Designing a nanobody against methylated-DNA--[protein]-cysteine S-methyltransferase

The target was methylated-DNA--[protein]-cysteine S-methyltransferase, with this sequence: MKLEGTDFQIKVWNELNKIPSGETKTYKEIAKILGNPKAARAVANACGKNPYPITIPCHRVIRSDGGLGGYSGEGGVEKKRQLLESEKNN

The starting nanobody, numbered sequentially along its chain, was: QVQLVESGGGSVQPGESLRLSCQASGRTFTLNSMAWYRQAPGKQRELVARISNEGTPLYGDSAWGRFTISRDNTRNTVYLQMTSLNVEDTAVYYCNGLYIDFSNGLEVDEYWGRGTQVTVSS

Folding the sequences together gives this model.
């Protein structure tokens, strides 16, 4: 089955997959990596459209100010916080 | 070809434990995630737990606090340790696996086992 998405969405989801467990990147950093440093909101929107939470680790992207941003997976931002904490524990 | 084979189901009394296993065969253990779903008679299939290839778990509401998902990539196996079972846990439990090809437009292959019956009755 082929995953449906725009070229930009697919590029974002590929970059998410490169973020190791226990690490994070910011939406701004992802936008910069993709060659459009002003596209942080578009990166956040693409993360929100991730069809396979946890398998594609959208929970590992946060705001530059340290805020978690959103999480479209079940349980919302609180679940995102729990996932990140569990990944930092050995 | 990937085949998922569940084992460990059976009949137990309330309060007892079971450990389910699912072994993937036909390729290396490169599935991006593996999961357990369950379906009780007359109900929709629901996620019990999912685990990424890096070991990050995600639990459904029915499993929280009682079940633990784990995987052993060297054995191509995912486990579900179920404790404090009650009659509402009676269902067929299905193994699920996802492979995502990040190099080719995020093609997704999804695999399902045949299921293993868990029955909790007094």
């Amino acid at each position: 089955m082929k995953l449906e998405g725009t070229d930009f969405q697919i590029k974002v989801w590929n970059e998410l997959n490169k973020i190791p467990s226990g690490e994070t990147k910011t939406y701004k950093e992802i936008a910069k990596i993709l060659g459009n440093p002003k596209a942080a909101r578009a990166v956040a929107n693409a993360c929100g459209k991730n069809p396979y939470p946890i398998t594609i680790p959208c929970h590992r992207v946060i705001r530059s100010d340290g805020g978690l941003g959103g999480y479209s997976g079940e349980g919302g931002v609180e679940k995102k916080r729990q996932l990140l904490e569990s990944e930092k524990n050995n | 070809q990937v085949q998922l084979v569940e084992s460990g189901g059976g009949s137990v009394q309330p309060g007892e434990s079971l450990r389910l296993s699912c072994q993937a065969s036909g390729r290396t253990f490169t599935l991006n995630s593996m999961a357990w779903y369950r379906q009780a008679p007359g109900k929709q299939r629901e996620l019990v737990a999912r685990i990424s290839n890096e070991g990050t778990p995600l639990y459904g509401d029915s499993a929280w606090g009682r079940f633990t998902i784990s995987r052993d990539n060297t054995r191509n196996t995912v486990y579900l340790q179920m404790t404090s079972l009650n009659v509402e846990d009676t269902a067929v439990y299905y193994c699920n696996g996802l492979y995502i090809d990040f190099s080719n437009g995020l093609e997704v292959d999804e695999y399902w086992g045949r299921g293993t019956q868990v029955t909790v009755s007094s």

Every structure and outcome here came from computation, so better and worse refer to predictions and never to measured affinities.

We began with isoleucine in place of Pro57, a residue in the binder's CDR2 loop that only grazed the target's Ile54 and Leu83. Predicted affinity increased over the starting design, and we kept the change. Isoleucine grazed the same residues, so the contacts did not explain the gain, though removing the proline ring may have let the loop settle more comfortably.

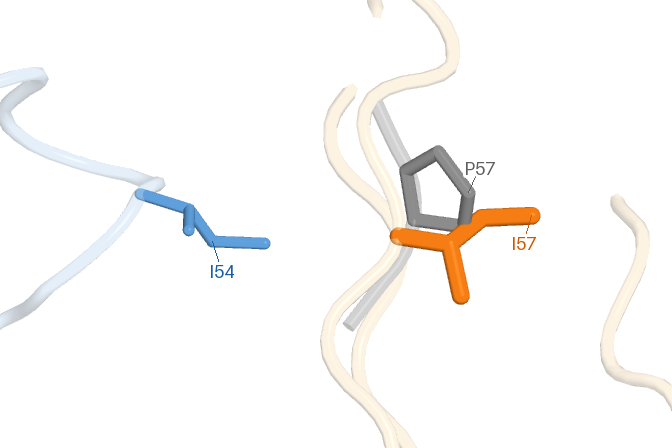
Isoleucine in place of Pro57 near the target's Ile54, with the old side chain in gray, the new in orange and the target in blue. Only one of the repeated predictions is pictured each time, with dashes for its possible hydrogen bonds; the description keeps to bonds found in a majority of the models.

Next came valine in place of Phe102 and phenylalanine in place of Gly105, both in CDR3. Phe102 had rested against the target's Asn17 and Ile56, while Gly105 brushed its Lys2 and Leu3. This mutant appeared in the model to underperform the best design so far, and we dropped it. Valine found no lasting contact, and the new ring just reached the target's Ile10. Lost packing was a plausible cause, but we could not separate the two changes.

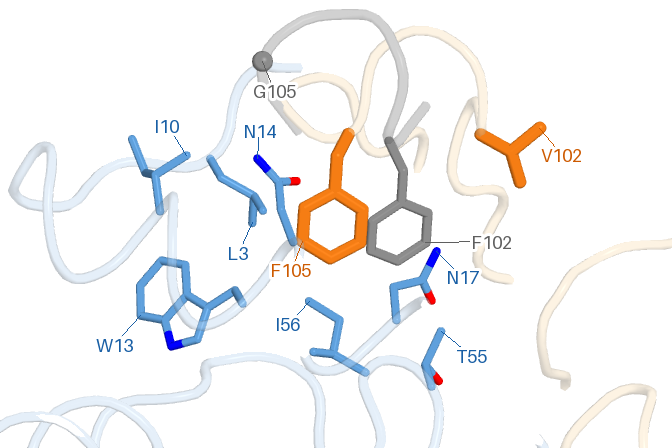
Valine in place of Phe102 and phenylalanine in place of Gly105, with the target's Ile10, Asn17 and Ile56.

The binder then received isoleucine in place of Arg50, which lay against the target's Ile54 from CDR2. What followed for predicted binding was no net effect, so arginine stayed. Isoleucine made the same contact, suggesting that this spot used the hydrocarbon part of arginine more than its charge.

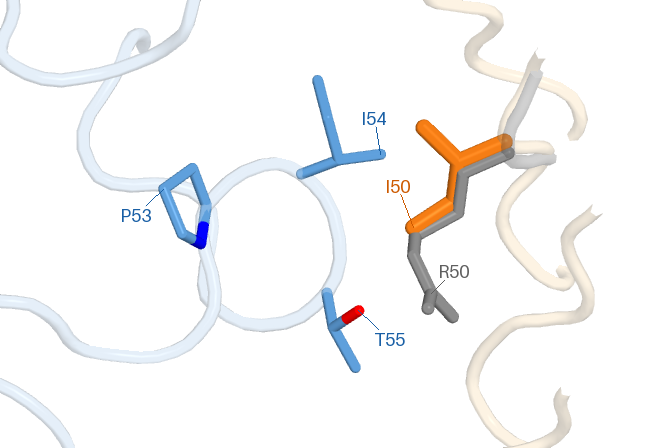
Isoleucine in place of Arg50, with the target's Pro53, Ile54 and Thr55.

Another mutant had glutamine in place of Gly105, at the fringe of the target's Lys2 and Leu3. Its computed affinity matched the best design so far, and we retained glycine. Glutamine did settle against Lys2, so there was room for a side chain, but apparently little to earn from it.

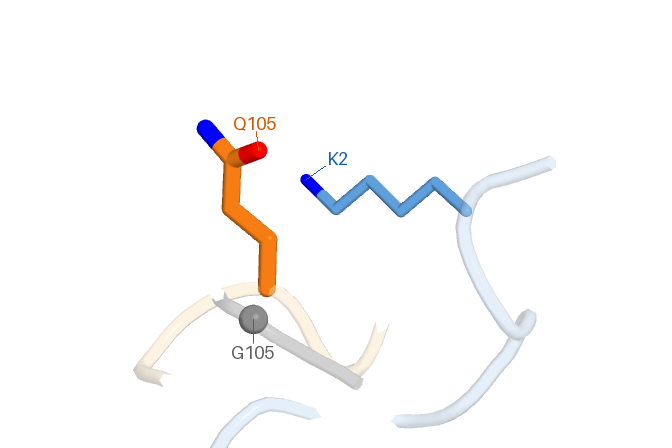
Glutamine in place of Gly105, beside the target's Lys2.

We then tried glutamine in place of Thr56, a CDR2 residue that touched the target's Ile54 and hydrogen-bonded to its Glu87. The binder now seemed to fall short of the best design so far in predicted binding, and threonine stayed. Glutamine kept those partners, reached the target's Leu83 and bonded to its Ser86. Elsewhere, the binder gained contacts with the target's Lys79 and Glu74, but its Leu58 left the target's Ile54 and its Leu98 left the target's Thr55. The longer side chain may have shifted the binder out of a better fit.

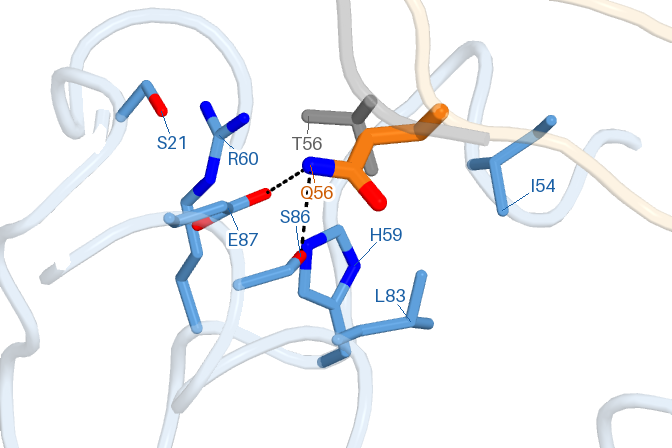
Glutamine in place of Thr56, with the target's Ile54, Leu83, Ser86 and Glu87.

In CDR3, the binder was changed by glutamate in place of Asp109, which lightly touched the target's Met1. Modelled binding was essentially unmoved, and we kept aspartate. Glutamate preserved the charge but made no consistent contact, so that light touch was probably worth little.

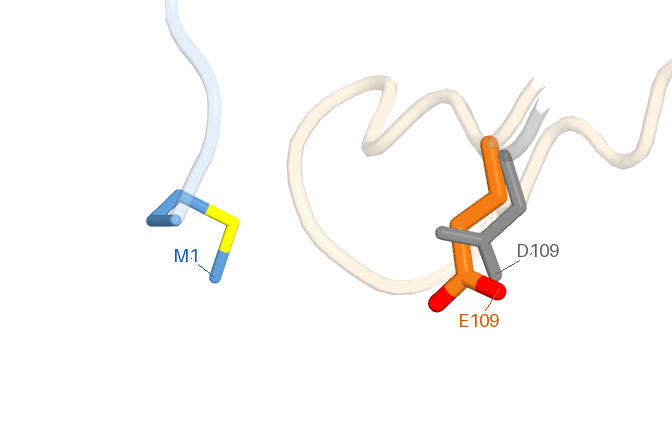
Glutamate in place of Asp109, near the target's Met1.

Back in CDR2, we had tryptophan in place of Tyr59, which skimmed the target's Lys79. Predicted affinity rose above the best design so far, and tryptophan was carried forward. The residue now hydrogen-bonded to Lys79 through its backbone. The larger ring may therefore have helped indirectly, by positioning the main chain.

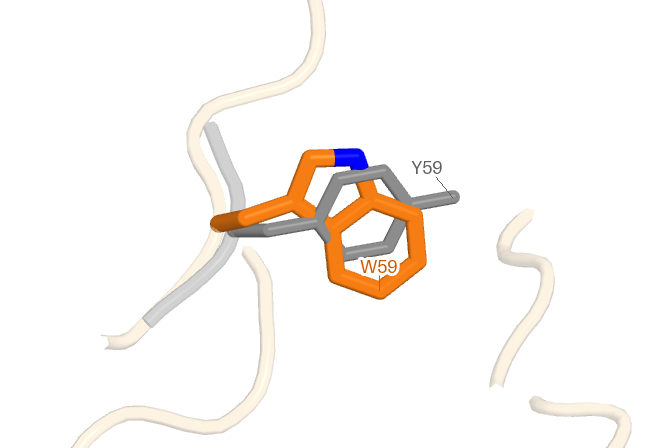
Tryptophan in place of Tyr59, with no target residue close enough to be drawn.

Next was serine in place of Thr56, the residue that met the target's Ile54 and Glu87. With serine there, the binder appeared in the prediction to trail the best design so far, and we set it aside. The hydrogen bond to Glu87 survived, but the contact with Ile54 went. Since glutamine had also made that bond and fared worse, threonine's compact, branched shape seemed to matter alongside its hydroxyl.

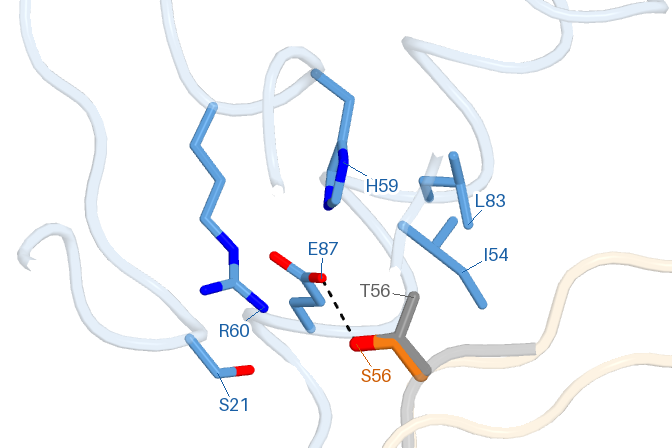
Serine in place of Thr56, with the target's Ile54 and Glu87.

We returned to valine in place of Phe102, this time alone, removing the ring that lay on the target's Asn17 and Ile56. The net effect on predicted binding was negligible, and phenylalanine stayed. Valine only brushed the target's Asn14 and Asn17, and the binder's Leu106 lost Asn14. However, the binder's Glu107 and Asp109 picked up the target's Met1, perhaps compensating. This cast suspicion on phenylalanine at 105 in the earlier pair, although the background had since changed.

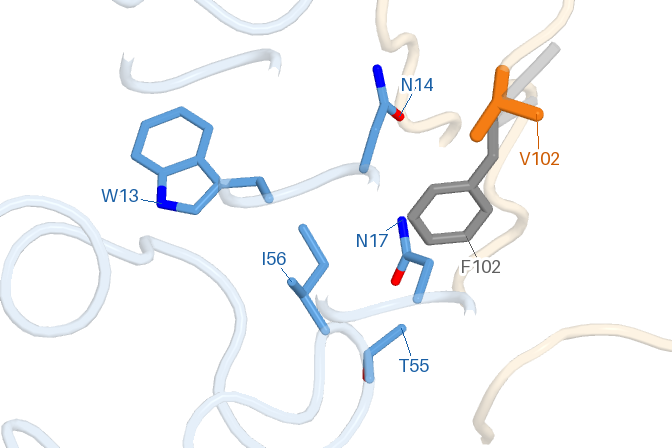
Valine in place of Phe102, with the target's Asn14, Asn17 and Ile56.

A double mutant in CDR3 had leucine in place of Ile100 and histidine in place of Leu106. Ile100 had touched the target's Tyr52, Thr55 and Ile56. Leu106 had covered its Leu3, Ile10, Trp13 and Asn14, with a main-chain hydrogen bond to Leu3. Computed affinity increased relative to the best design so far, and we kept both changes. Leucine gave up Tyr52, and histidine held only Ile10 and the main-chain bond. Meanwhile, the binder's Phe102 moved onto Leu3, Trp13 and Asn14. The pair may have made room for that ring on a largely hydrophobic patch, though neither change could be credited alone.

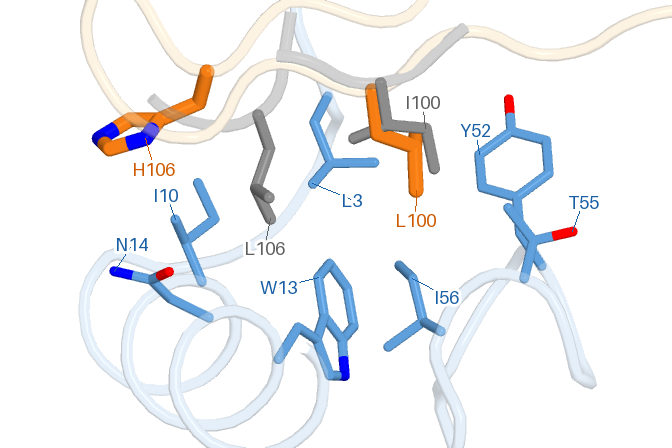
Leucine in place of Ile100 and histidine in place of Leu106, with the target's Leu3, Ile10, Trp13, Thr55 and Ile56.

Then came serine in place of Asn32, lysine in place of Ile57 and methionine in place of Glu110. Asn32, in CDR1, grazed the target's Thr55, Ile57 grazed its Leu83, and Glu110, in CDR3, had no regular partner. With these in place, the modelled binder appeared weaker than the best design so far, and none was kept. Serine lost its contact, lysine stayed at the edge of Leu83, and methionine just reached the target's Tyr52. Such faint differences did not explain the loss.

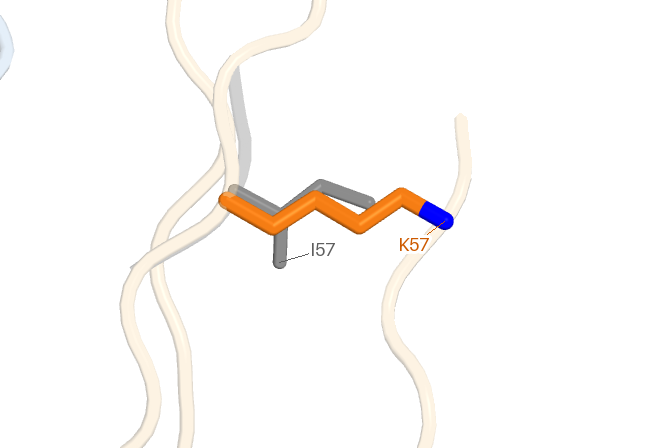
Lysine in place of Ile57, with no target residue near enough to be drawn.

The binder next received threonine in place of Ser33, phenylalanine in place of Leu98 and lysine in place of Gly105. Ser33, in CDR1, hydrogen-bonded to the target's Thr55, Leu98, in CDR3, lay against its Tyr52 and Thr55, and Gly105 brushed its Lys2. What followed was a large impairment of predicted binding, and we discarded the mutant. Threonine kept the bond and added the target's Ile54, phenylalanine lost Thr55, and lysine hardly met Lys2. Crowding around Thr55 or repulsion between the lysines might have been responsible.

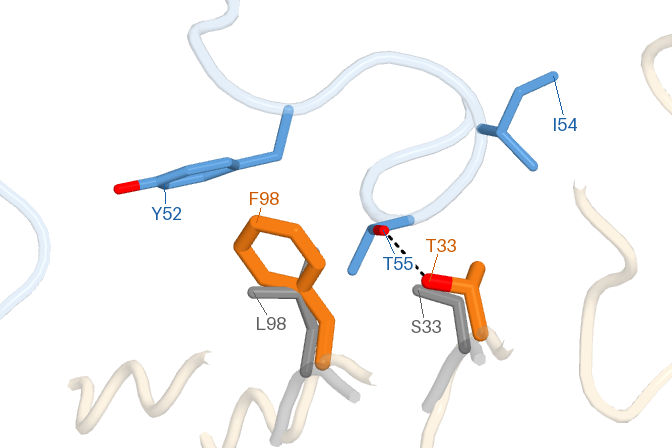
Threonine in place of Ser33 and phenylalanine in place of Leu98, with the target's Tyr52, Ile54 and Thr55.

Another mutant combined glutamine in place of Ser33, histidine in place of Thr56 and tyrosine in place of Gly105. The old residues had bonded to the target's Thr55, bonded to its Glu87 and skirted its Lys2, respectively. Predicted affinity fell far below the best design so far, which we retained. The model could not place this binder reliably, so there were no contacts to read. Enlarging both small hydrogen-bonding residues at once may have spoiled the fit.

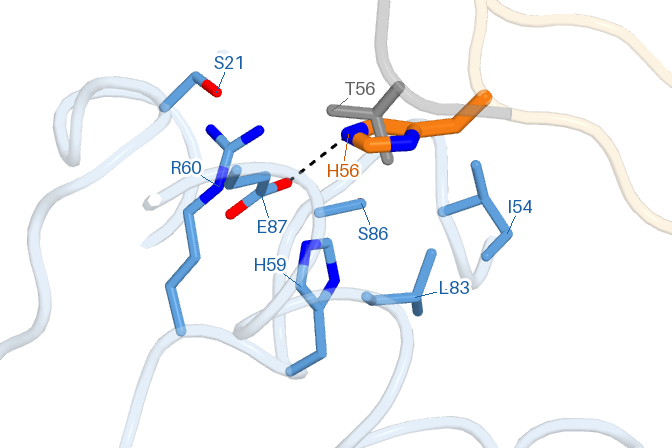
Histidine in place of Thr56, with the target's Ile54, Leu83 and Glu87.

We revisited serine in place of Asn32 and lysine in place of Ile57, at the margins of the target's Thr55 and Leu83, now leaving Glu110 alone. In the prediction, this binder appeared to underperform the best design so far, and we dropped it. Serine again lost contact and lysine still grazed Leu83, while the binder's Arg50 and Val108 came away from the target's Ile54 and Met1, respectively. The pair was thus costly without methionine at 110, perhaps by disturbing neighboring loops.

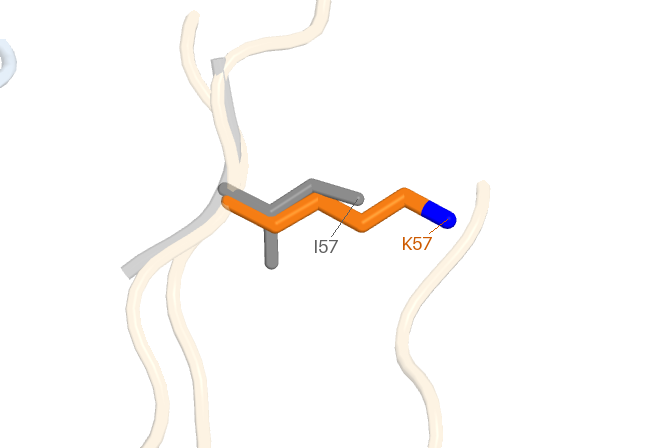
Lysine in place of Ile57, shown without target residues because none was close enough.

The binder was then changed by serine in place of Phe29, isoleucine in place of Leu98 and methionine in place of Glu110. Only Leu98 had firm contacts, with the target's Tyr52 and Thr55. The result was enhanced predicted binding, and all three changes went forward. Serine, in CDR1, stayed clear of the target, isoleucine held the same partners, and methionine lay against Tyr52. Better coverage of that aromatic ring was a reasonable explanation, but no change was isolated.

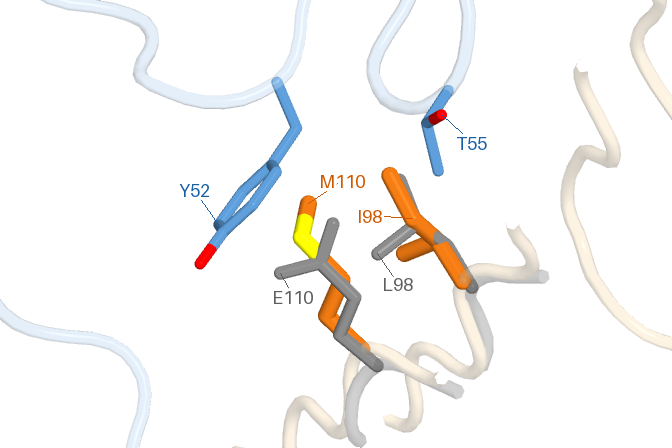
Isoleucine in place of Leu98 and methionine in place of Glu110, with the target's Tyr52 and Thr55.

Next we had alanine in place of Ser33, whose hydrogen bond went to the target's Thr55. Computed affinity decreased relative to the best design so far, so serine stayed. Alanine touched Thr55 without bonding, and the binder's Ile98 slipped off the target's Tyr52. The hydroxyl probably helped hold this region in register, although the mutant containing threonine had shown that the bond alone was no guarantee.

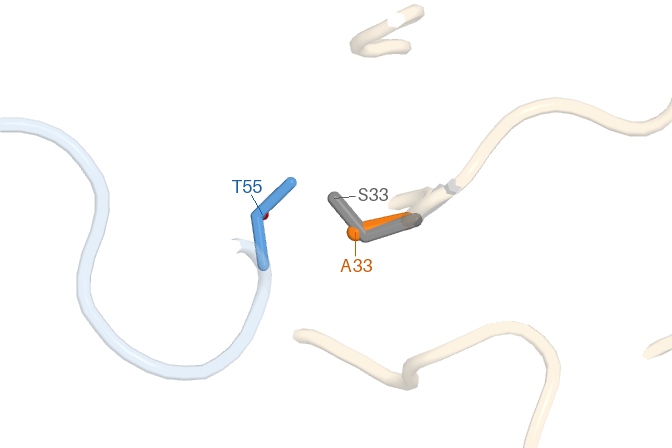
Alanine in place of Ser33, beside the target's Thr55.

We also tried lysine in place of Met110, which rested on the target's Tyr52. With lysine there, the modelled binder appeared to match the best design so far, and we kept methionine. Lysine lay against the same ring, suggesting that a long, flexible hydrocarbon stretch served with or without a positive tip.

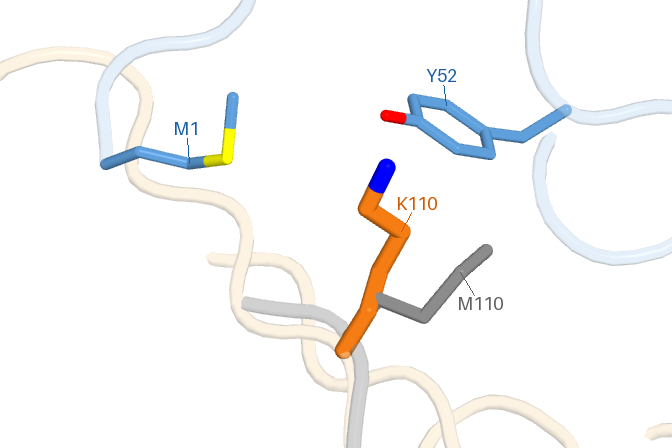
Lysine in place of Met110, with the target's Met1 and Tyr52.

The binder then took leucine in place of Ile98, isoleucine in place of Leu100 and leucine in place of His106, all starting residues. The outgoing side chains had together touched the target's Tyr52, Thr55, Ile56 and Ile10. What followed for predicted binding was impairment, and we did not keep the mutant. Ile100 regained Tyr52 and Leu106 spread back over the target's Leu3, Trp13 and Asn14. But the binder's Phe102 lost Leu3 and Trp13, and its Asp109 lost a bond to the target's Met1 backbone. This supported the idea that the patch was better filled by the phenylalanine ring.

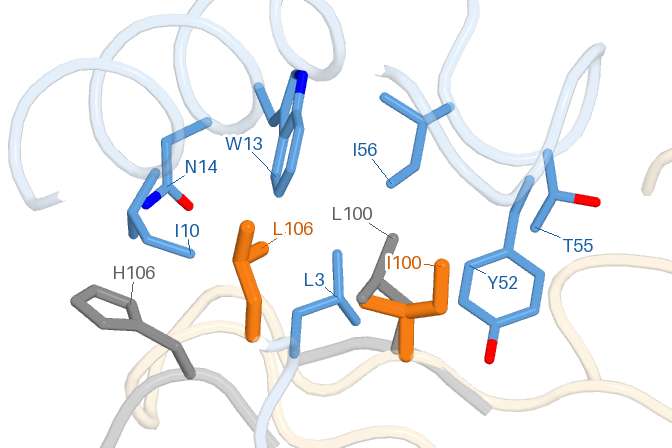
Isoleucine in place of Leu100 and leucine in place of His106, with the target's Leu3, Ile10, Trp13 and Tyr52.

The best design overall carried Ser29, Ile57, Trp59, Ile98, Leu100, His106 and Met110. It ranked far above the start in predicted binding, with a confidently modelled interface.

Its sequence was: QVQLVESGGGSVQPGESLRLSCQASGRTSTLNSMAWYRQAPGKQRELVARISNEGTILWGDSAWGRFTISRDNTRNTVYLQMTSLNVEDTAVYYCNGIYLDFSNGHEVDMYWGRGTQVTVSS

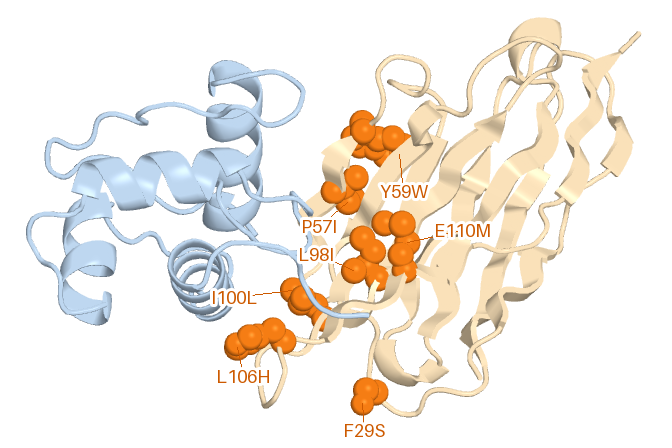
The final complex, with the target in pale blue, the binder in pale orange and side chains that differ from the start as orange spheres.

So what did this target want? The predictions favored small hydroxyl side chains at two binder positions: Ser33 facing the target's Thr55, and Thr56 facing its Glu87. Around the target's Tyr52, Thr55 and Ile56, they favored branched aliphatic residues at binder positions 98 and 100, with methionine or lysine at 110. They also favored Leu100 and His106 as a pair, with the binder's Phe102 then covering the target's Leu3 and Trp13.

Main-chain hydrogen bonds tied the binder's His106 and Val108 to the target's Leu3 and Met1. In CDR2, isoleucine at 57 and tryptophan at 59 were preferred, and arginine or isoleucine served at 50. The binder's Glu54 formed a salt bridge with the target's Arg60, and its Leu58 lay against the target's Ile54 and Lys79, though neither was tested.

The predictions argued against resizing binder residue 56, removing the hydroxyl at 33, pairing Ser32 with Lys57, and adding bulk at several interface positions at once. They favored changes that let neighboring residues sit well over those that simply gave one side chain more to touch.